Mutational analysis of a minibinder against a Bacillota HIRAN domain-containing protein

The surface that the binder covered on its target, a HIRAN domain-containing protein from Bacillota, consisted of a patch of hydrophobic side chains on beta strands and two neighboring loops with exposed backbone groups. Several lysines and arginines lay around its edge. The binder was a three-helix miniprotein of 63 residues. All structures and effects described here were predicted by a model, and none was tested in the laboratory.

Target sequence: MKDVFFTITGMNHYHGSDFLKKGMKVRLVKEPDNEYDKEAIRVEIKGLGKIGYVANSPYTVLGESFSAGRMYGLMKKKAKGKVLMKTARGAICVLKL

Starting binder sequence: MRAELRRLFRQFIRASREGDYRGMNRLLREMYVAIGAPPTGDPEANRRGFARLLAILSEIEDD

Computed backbone of the complex, before any changes:
Amino acid sequence: MKDVFFTITGMNHYHGSDFLKKGMKVRLVKEPDNEYDKEAIRVEIKGLGKIGYVANSPYTVLGESFSAGRMYGLMKKKAKGKVLMKTARGAICVLKL
Amino acid sequence: MRAELRRLFRQFIRASREGDYRGMNRLLREMYVAIGAPPTGDPEANRRGFARLLAILSEIEDD
Repeated sequence: MKDVFFTITGMNHYHGSDFLKKGMKVRLVKEPDNEYDKEAIRVEIKGLGKIGYVANSPYTVLGESFSAGRMYGLMKKKAKGKVLMKTARGAICVLKL
Repeated sequence: MRAELRRLFRQFIRASREGDYRGMNRLLREMYVAIGAPPTGDPEANRRGFARLLAILSEIEDD
């Protein structure tokens, strides 16, 4: 059992990041039909829908976080994660693989 | 160690507000040094160090 860290980005396009709290559960859903990024993994919160994406750029991945591309082949279509730490525009999260 | 980490974490959040991801990652590395867990060439050790750093920062944030 292995902890994988990831970074949430793009939240300003949806609901912003002010609502996030440490310990919140998030859903990860592969988005293979994404025209912009075939490795896109959207991040959702129950009752709120899409809140952002898993970072997939060396410029947005924080610390030892995995990019979406590194996670893509390691996870099924859907997975669950948990918020560990907020940033001003997103969060660092964990999932178990 | 806690005062240094609080100062670095404030700078990290400021960098986040500014969209300065390069600065955010530099500050994470400085925080690694402050807790005595600088990154190595071993990816598993680095992930454990990152987990430890995040746990310490979570305690500081709760204060």

In the starting complex, binder helix 1 lay along target Met85 and the loop from Thr87 to Arg89. Helix 2 met the target loop around Leu62, and helix 3 crossed target Phe5 and Ile92. Each trial mutated the incumbent, the best design up to that point, and was compared with it. Mutations were carried forward only when a variant replaced the incumbent.

Trial 1, Ser16Ala/Asn25Gln, was predicted to weaken binding greatly. Binder Ser16, on helix 1, had hydrogen-bonded to the backbone of target Ala88 and Arg89, and Asn25, on helix 2, to that of target Val61 and Gly63. The variant could not be placed reliably on the target. Alanine lacks the hydroxyl and glutamine holds its amide farther out, so either mutation could have broken a polar anchor.

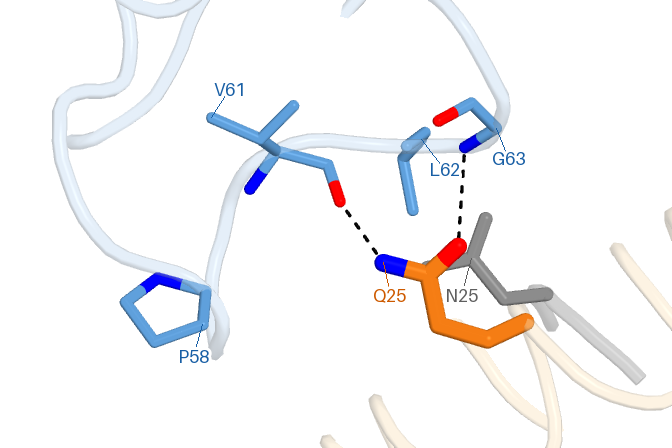
Asn25Gln beside target Val61, Leu62 and Gly63, with the old side chain in gray, the new one in orange and target residues in blue. Each close-up shows one of several predicted models, with close polar atoms joined by dashes; only those that persist from model to model count as bonds in the text.

In trial 2, Phe50Leu ranked far lower. From helix 3, binder Phe50 had rested against target Phe5, Gly63, Glu64 and Ile92, whereas the leucine variant had no well-defined binding mode. Leucine is also hydrophobic, which suggested that the size and flat shape of the ring mattered.

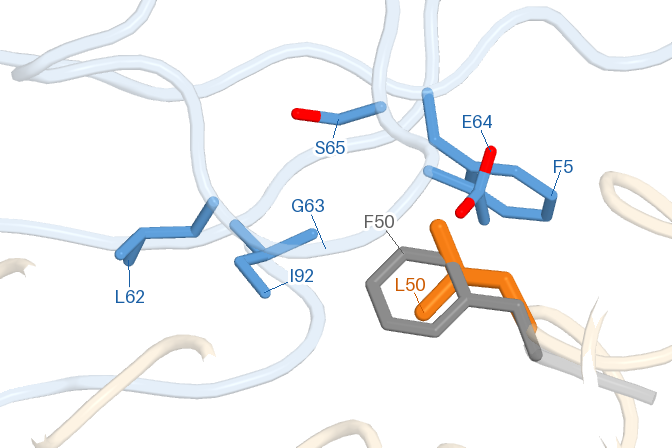
Phe50Leu among target Phe5, Gly63, Glu64 and Ile92.

Trial 3 introduced Phe12Tyr, and the predicted effect was strongly negative. Binder Phe12, on helix 1, had lain against target Met85 and Thr87. The model gave no dependable arrangement for the variant, but a plausible cause was the cost of burying a hydroxyl without room or a partner.

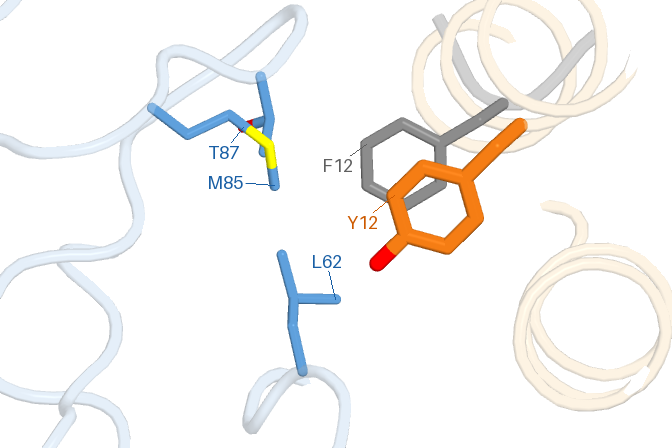
Phe12Tyr with target Leu62, Met85 and Thr87.

Trial 4, Ile13Asn/Val33Ala, ranked about level with the incumbent and was not retained. Binder Ile13, on helix 1, had only grazed target Lys86, Thr87 and Ala88, and asparagine made no lasting contact. Neither residue at position 33, on helix 2, engaged the target. Binder Ser16 lost its bonds to target Arg89 and its packing against Ala88, while binder Tyr32 gained a hydrogen bond to target Glu64, perhaps in compensation.

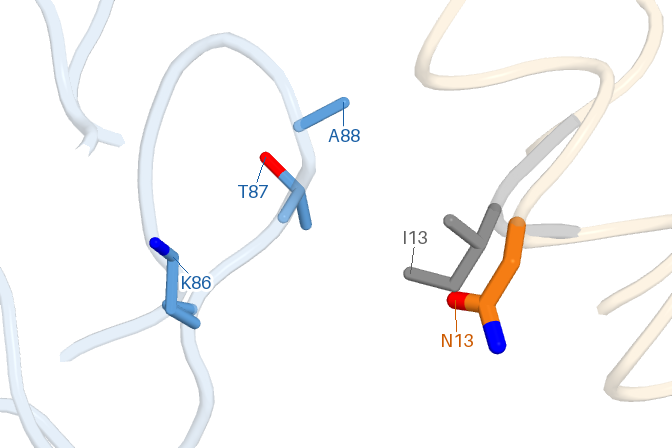
Ile13Asn near target Lys86, Thr87 and Ala88.

In trial 5, Tyr32Met was predicted to strengthen binding, and the variant became the incumbent. The tyrosine, on binder helix 2, had merely brushed target Glu64, and methionine had no persistent target contact. Elsewhere, binder Phe50 gained contact with target Ser65, and binder Ser16 lost its hydrogen bonds to target Arg89. These shifts did not clearly explain the improvement.

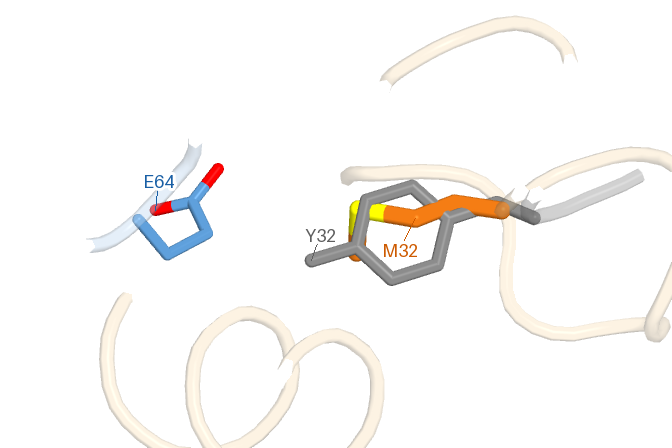
Tyr32Met near target Glu64.

The Phe50Tyr variant of trial 6 was expected to be a weaker binder. The ring stayed against target Phe5, Gly63 and Glu64 and added a hydrogen bond to the backbone of target Leu62, but it lost contact with Ser65 and Ile92. Accommodating the hydroxyl apparently cost more in packing than the new bond returned.

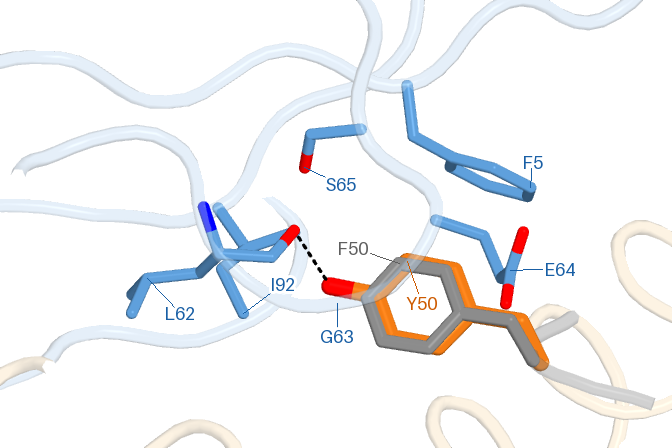
Phe50Tyr with target Phe5, Ile92 and the loop from Leu62 to Ser65.

Trial 7, Arg47Thr, left predicted binding essentially unchanged, and the incumbent stood. Binder Arg47, on helix 3, had leaned on target Phe66 while sitting near the like charge of target Lys2. Threonine only skimmed target Phe5, Glu64 and Phe66, so relief of repulsion may have been offset by lost packing. Binder Met32 also gained contact with target Glu64, while binder Ser16 ceased to pack against target Ala88.

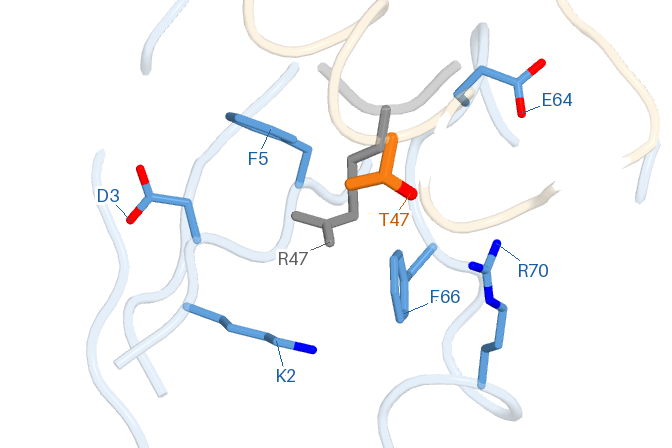
Arg47Thr with target Lys2, Phe5, Glu64, Phe66 and Arg70.

With Ser16Phe, in trial 8, the design was much less likely to bind, by the model. The serine had touched target Ala88 and hydrogen-bonded to its backbone, and the variant yielded no credible complex. A phenyl ring cannot make that bond and may have been too bulky and rigid to fit beside the loop.

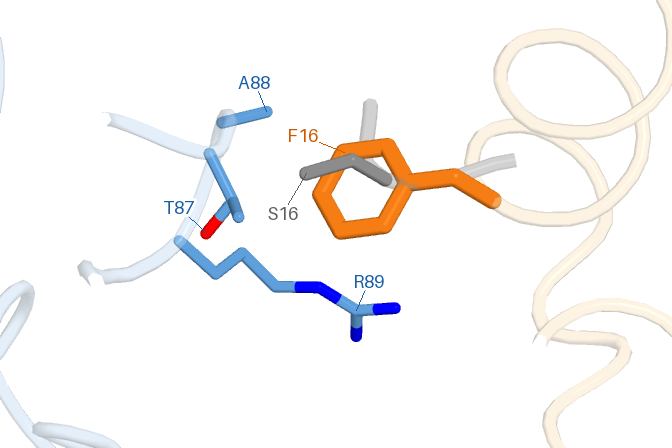
Ser16Phe beside target Thr87, Ala88 and Arg89.

Trial 9, Phe50Ile, had a large negative predicted effect. The incumbent's ring had spanned target Phe5, Ile92 and the loop from Gly63 to Ser65, whereas with isoleucine the binder's position became uncertain. As with leucine, a branched aliphatic side chain seemed unable to stand in for the aromatic face.

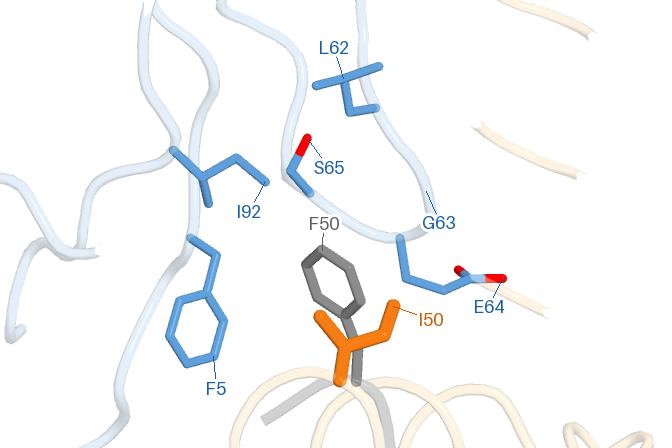
Phe50Ile among target Phe5, Gly63, Glu64, Ser65 and Ile92.

In trial 10, Leu28His ranked far below the incumbent. Binder Leu28, on helix 2, had made hydrophobic contact with target Leu62, and histidine lay against target Gly63 instead. Trading a leucine pairing for a polar ring probably left the target side chain less well covered.

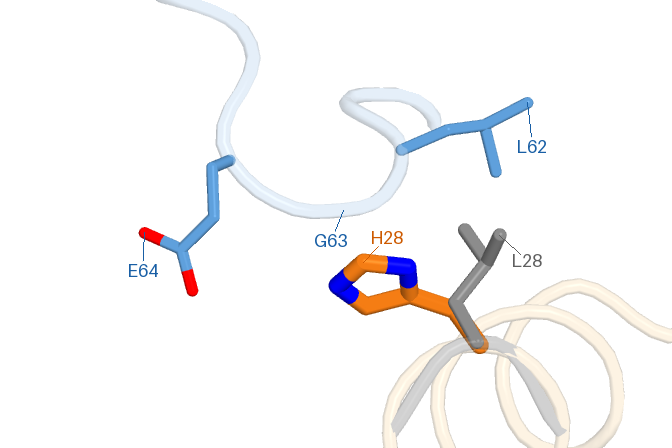
Leu28His with target Leu62, Gly63 and Glu64.

Trial 11 combined Phe50Tyr/Leu54Glu and was predicted to weaken binding severely. Binder Leu54, one helical turn from Phe50, had nestled among target Phe5, Met85 and Ile92, and the double mutant found no reliable placement. Because Phe50Tyr alone had been less damaging, the further loss probably came from putting a carboxylate on the hydrophobic patch.

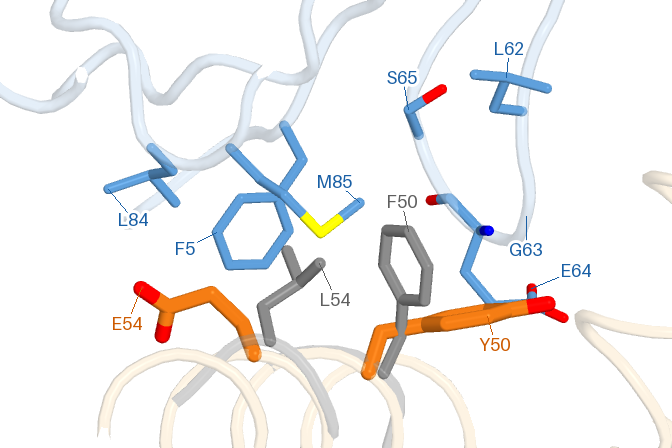
Phe50Tyr/Leu54Glu, overlaid on the earlier design's pose, with target Phe5, Gly63, Glu64 and Met85.

The Ser16Lys/Ala51Val variant of trial 12 was expected to be a much weaker binder. Binder Ser16 had bonded to the backbone of target Ala88, and Ala51, on helix 3, had sat against target Phe5. The new contacts could not be assigned with confidence. Lysine may have been repelled by target Arg89, or valine may have crowded Phe5, but the trial did not separate these possibilities.

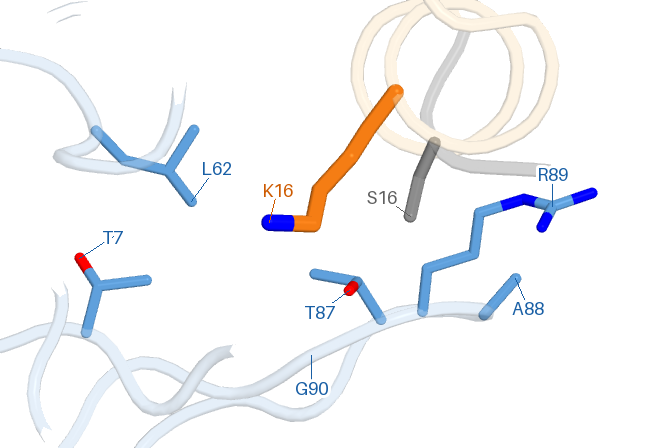
Ser16Lys beside the target loop from Thr87 to Gly90.

In trial 13, Phe12Leu/Leu54Asp made binding far less likely, by the model. Binder Phe12 and Leu54 had both contacted target Met85, with the former also reaching Thr87 and the latter Phe5 and Ile92. No convincing complex emerged for the variant. Both the loss of the ring and the burial of a charge could have contributed.

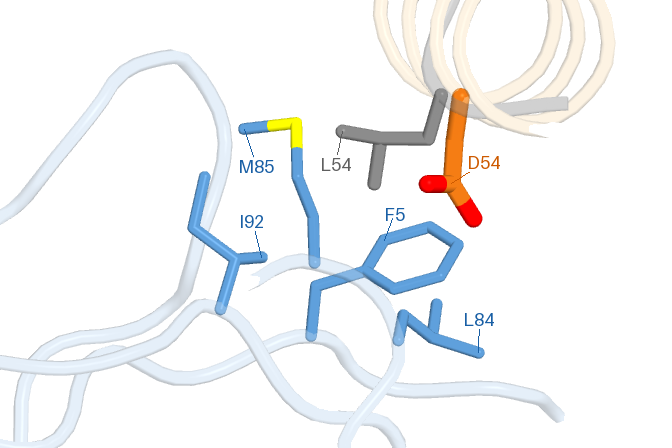
Leu54Asp, with the variant overlaid on the earlier design's pose, near target Phe5, Leu84, Met85 and Ile92.

Trial 14, Arg17Pro/Asp62Asn, ranked lower. On helix 1, proline preserved the arginine's contact with target Ala88 and its main-chain hydrogen bond to target Arg89. At the end of helix 3, the salt bridge from binder Asp62 to target Lys22 gave way to a marginal contact, and binder Leu54 and Leu57 both lost touch with target Met85. The missing charge, helix strain from proline, or both may have been responsible.

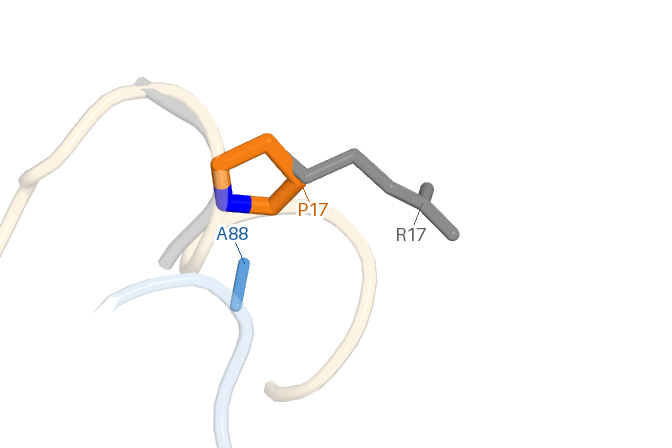
Arg17Pro next to target Ala88.

For Phe12Asp, in trial 15, the predicted effect was sharply negative. Aspartate kept neither of the ring's contacts with target Met85 and Thr87. Binder Ser16 lost its hydrogen bond to target Ala88, and binder Arg17 its contacts with Ala88 and Arg89, although binder Met32 now reached target Glu64. The phenylalanine thus appeared to help seat helix 1 against the loop.

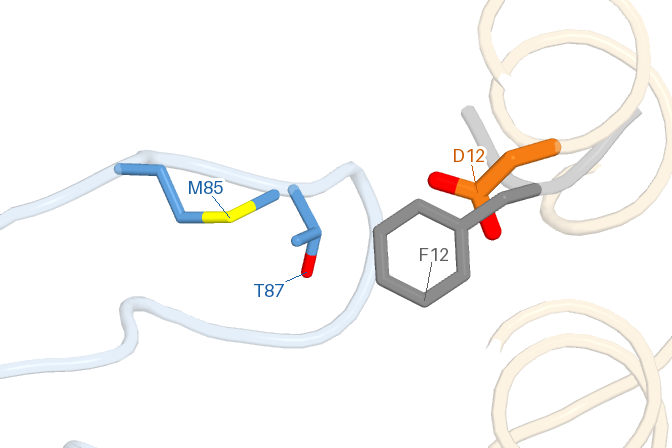
Phe12Asp with target Met85 and Thr87.

Trial 16, Tyr21Trp/Asn46Val, was predicted to weaken binding. Binder Tyr21, on helix 2, had contacted target Tyr59, Thr60 and Leu62. Tryptophan exchanged Leu62 for Pro58 and formed hydrogen bonds to the target backbone at Pro58, Tyr59 and Val61. On helix 3, valine retained the asparagine's contact with target Glu64. The contacts offered no clear reason for the decline, and neither mutation was tested alone.

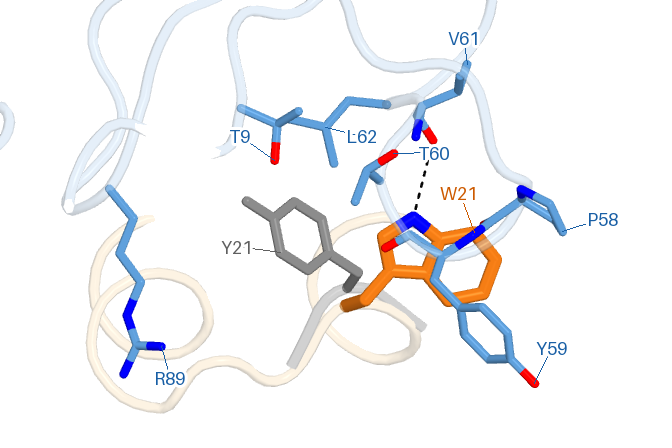
Tyr21Trp beside the target loop from Pro58 to Leu62.

The Ser16Glu/Asp63Glu variant of trial 17 was expected to be a stronger binder and became the incumbent. Where the serine had engaged only target Ala88, binder Glu16 lay along Thr87, Ala88 and Arg89, hydrogen-bonding to Thr87 and to the backbone of the other two. Binder Ile13 gained contact with target Thr87, while binder Arg17 lost target Ala88 and binder Tyr21 lost target Thr60 and Leu62. The binder's terminal residue 63 had no stable contact in either form. Glu16 was therefore the likelier contributor, since a flexible carboxylate suits backbone amides near a positive residue, although its effect was not isolated.

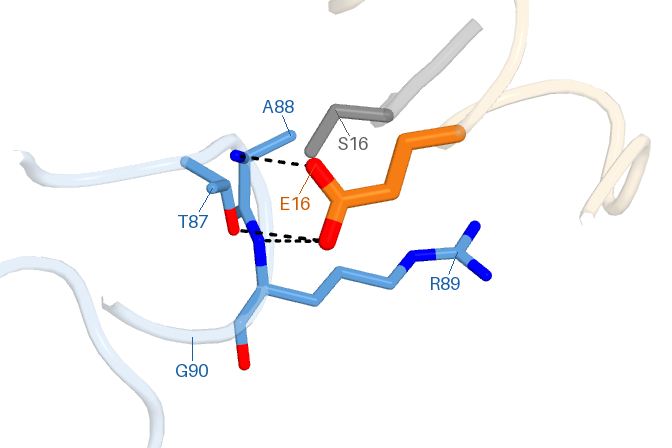
Ser16Glu beside target Thr87, Ala88, Arg89 and Gly90.

In trial 18, Arg17Met/Asn25Ser ranked below the new incumbent. Methionine kept the main-chain hydrogen bond to target Arg89, but serine lost the bonds that binder Asn25 had made to the backbone of target Val61 and Gly63. Binder Met24 and Phe50 parted from target Leu62 and Ile92, respectively, while binder Phe12 reached target Leu62 and binder Glu61 reached target Lys22. Serine was probably too short to anchor helix 2, though a cost from Arg17Met could not be excluded.

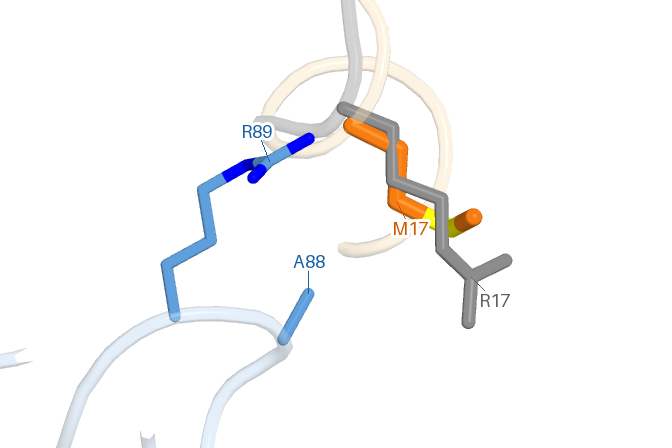
Arg17Met near target Ala88 and Arg89.

The best design overall was that of trial 17, which carried Ser16Glu/Tyr32Met/Asp63Glu. It ranked far higher than the starting design, and its interface was modelled with confidence.

Final binder sequence: MRAELRRLFRQFIRAEREGDYRGMNRLLREMMVAIGAPPTGDPEANRRGFARLLAILSEIEDE

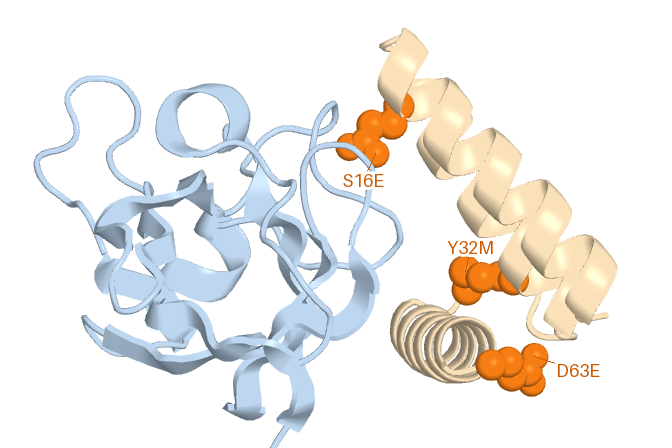
The whole final complex, with the target in pale blue, the binder in pale orange and the side chains that differ from the start as orange spheres.

Taken together, the predictions favored a nonpolar center flanked by hydrogen bonds to the target's loops. At the center, they preferred phenylalanine at binder position 50, against target Phe5, Ile92 and the Gly63 loop, phenylalanine at binder position 12, against target Thr87, and leucine at binder position 28, against target Leu62. Evidence from paired mutations also supported a hydrophobic binder Leu54 over target Phe5, Met85 and Ile92, a glutamate at binder position 16 for the target loop from Thr87 to Arg89, and binder Asn25 for the backbone of target Val61 and Gly63. Methionine was preferred to tyrosine at binder position 32 for unclear reasons, and an acid at position 62, facing target Lys22, may have helped. Binder positions 13, 33 and 47 tolerated the substitutions tried.

The predictions disfavored a hydroxyl on either central phenylalanine, a branched aliphatic residue at binder position 50, an acid at 12 or probably at 54, histidine at 28 and phenylalanine at 16. Additional hydrogen bonds did not by themselves improve predicted binding, and the favored design gained its new bonds while keeping the hydrophobic patch covered.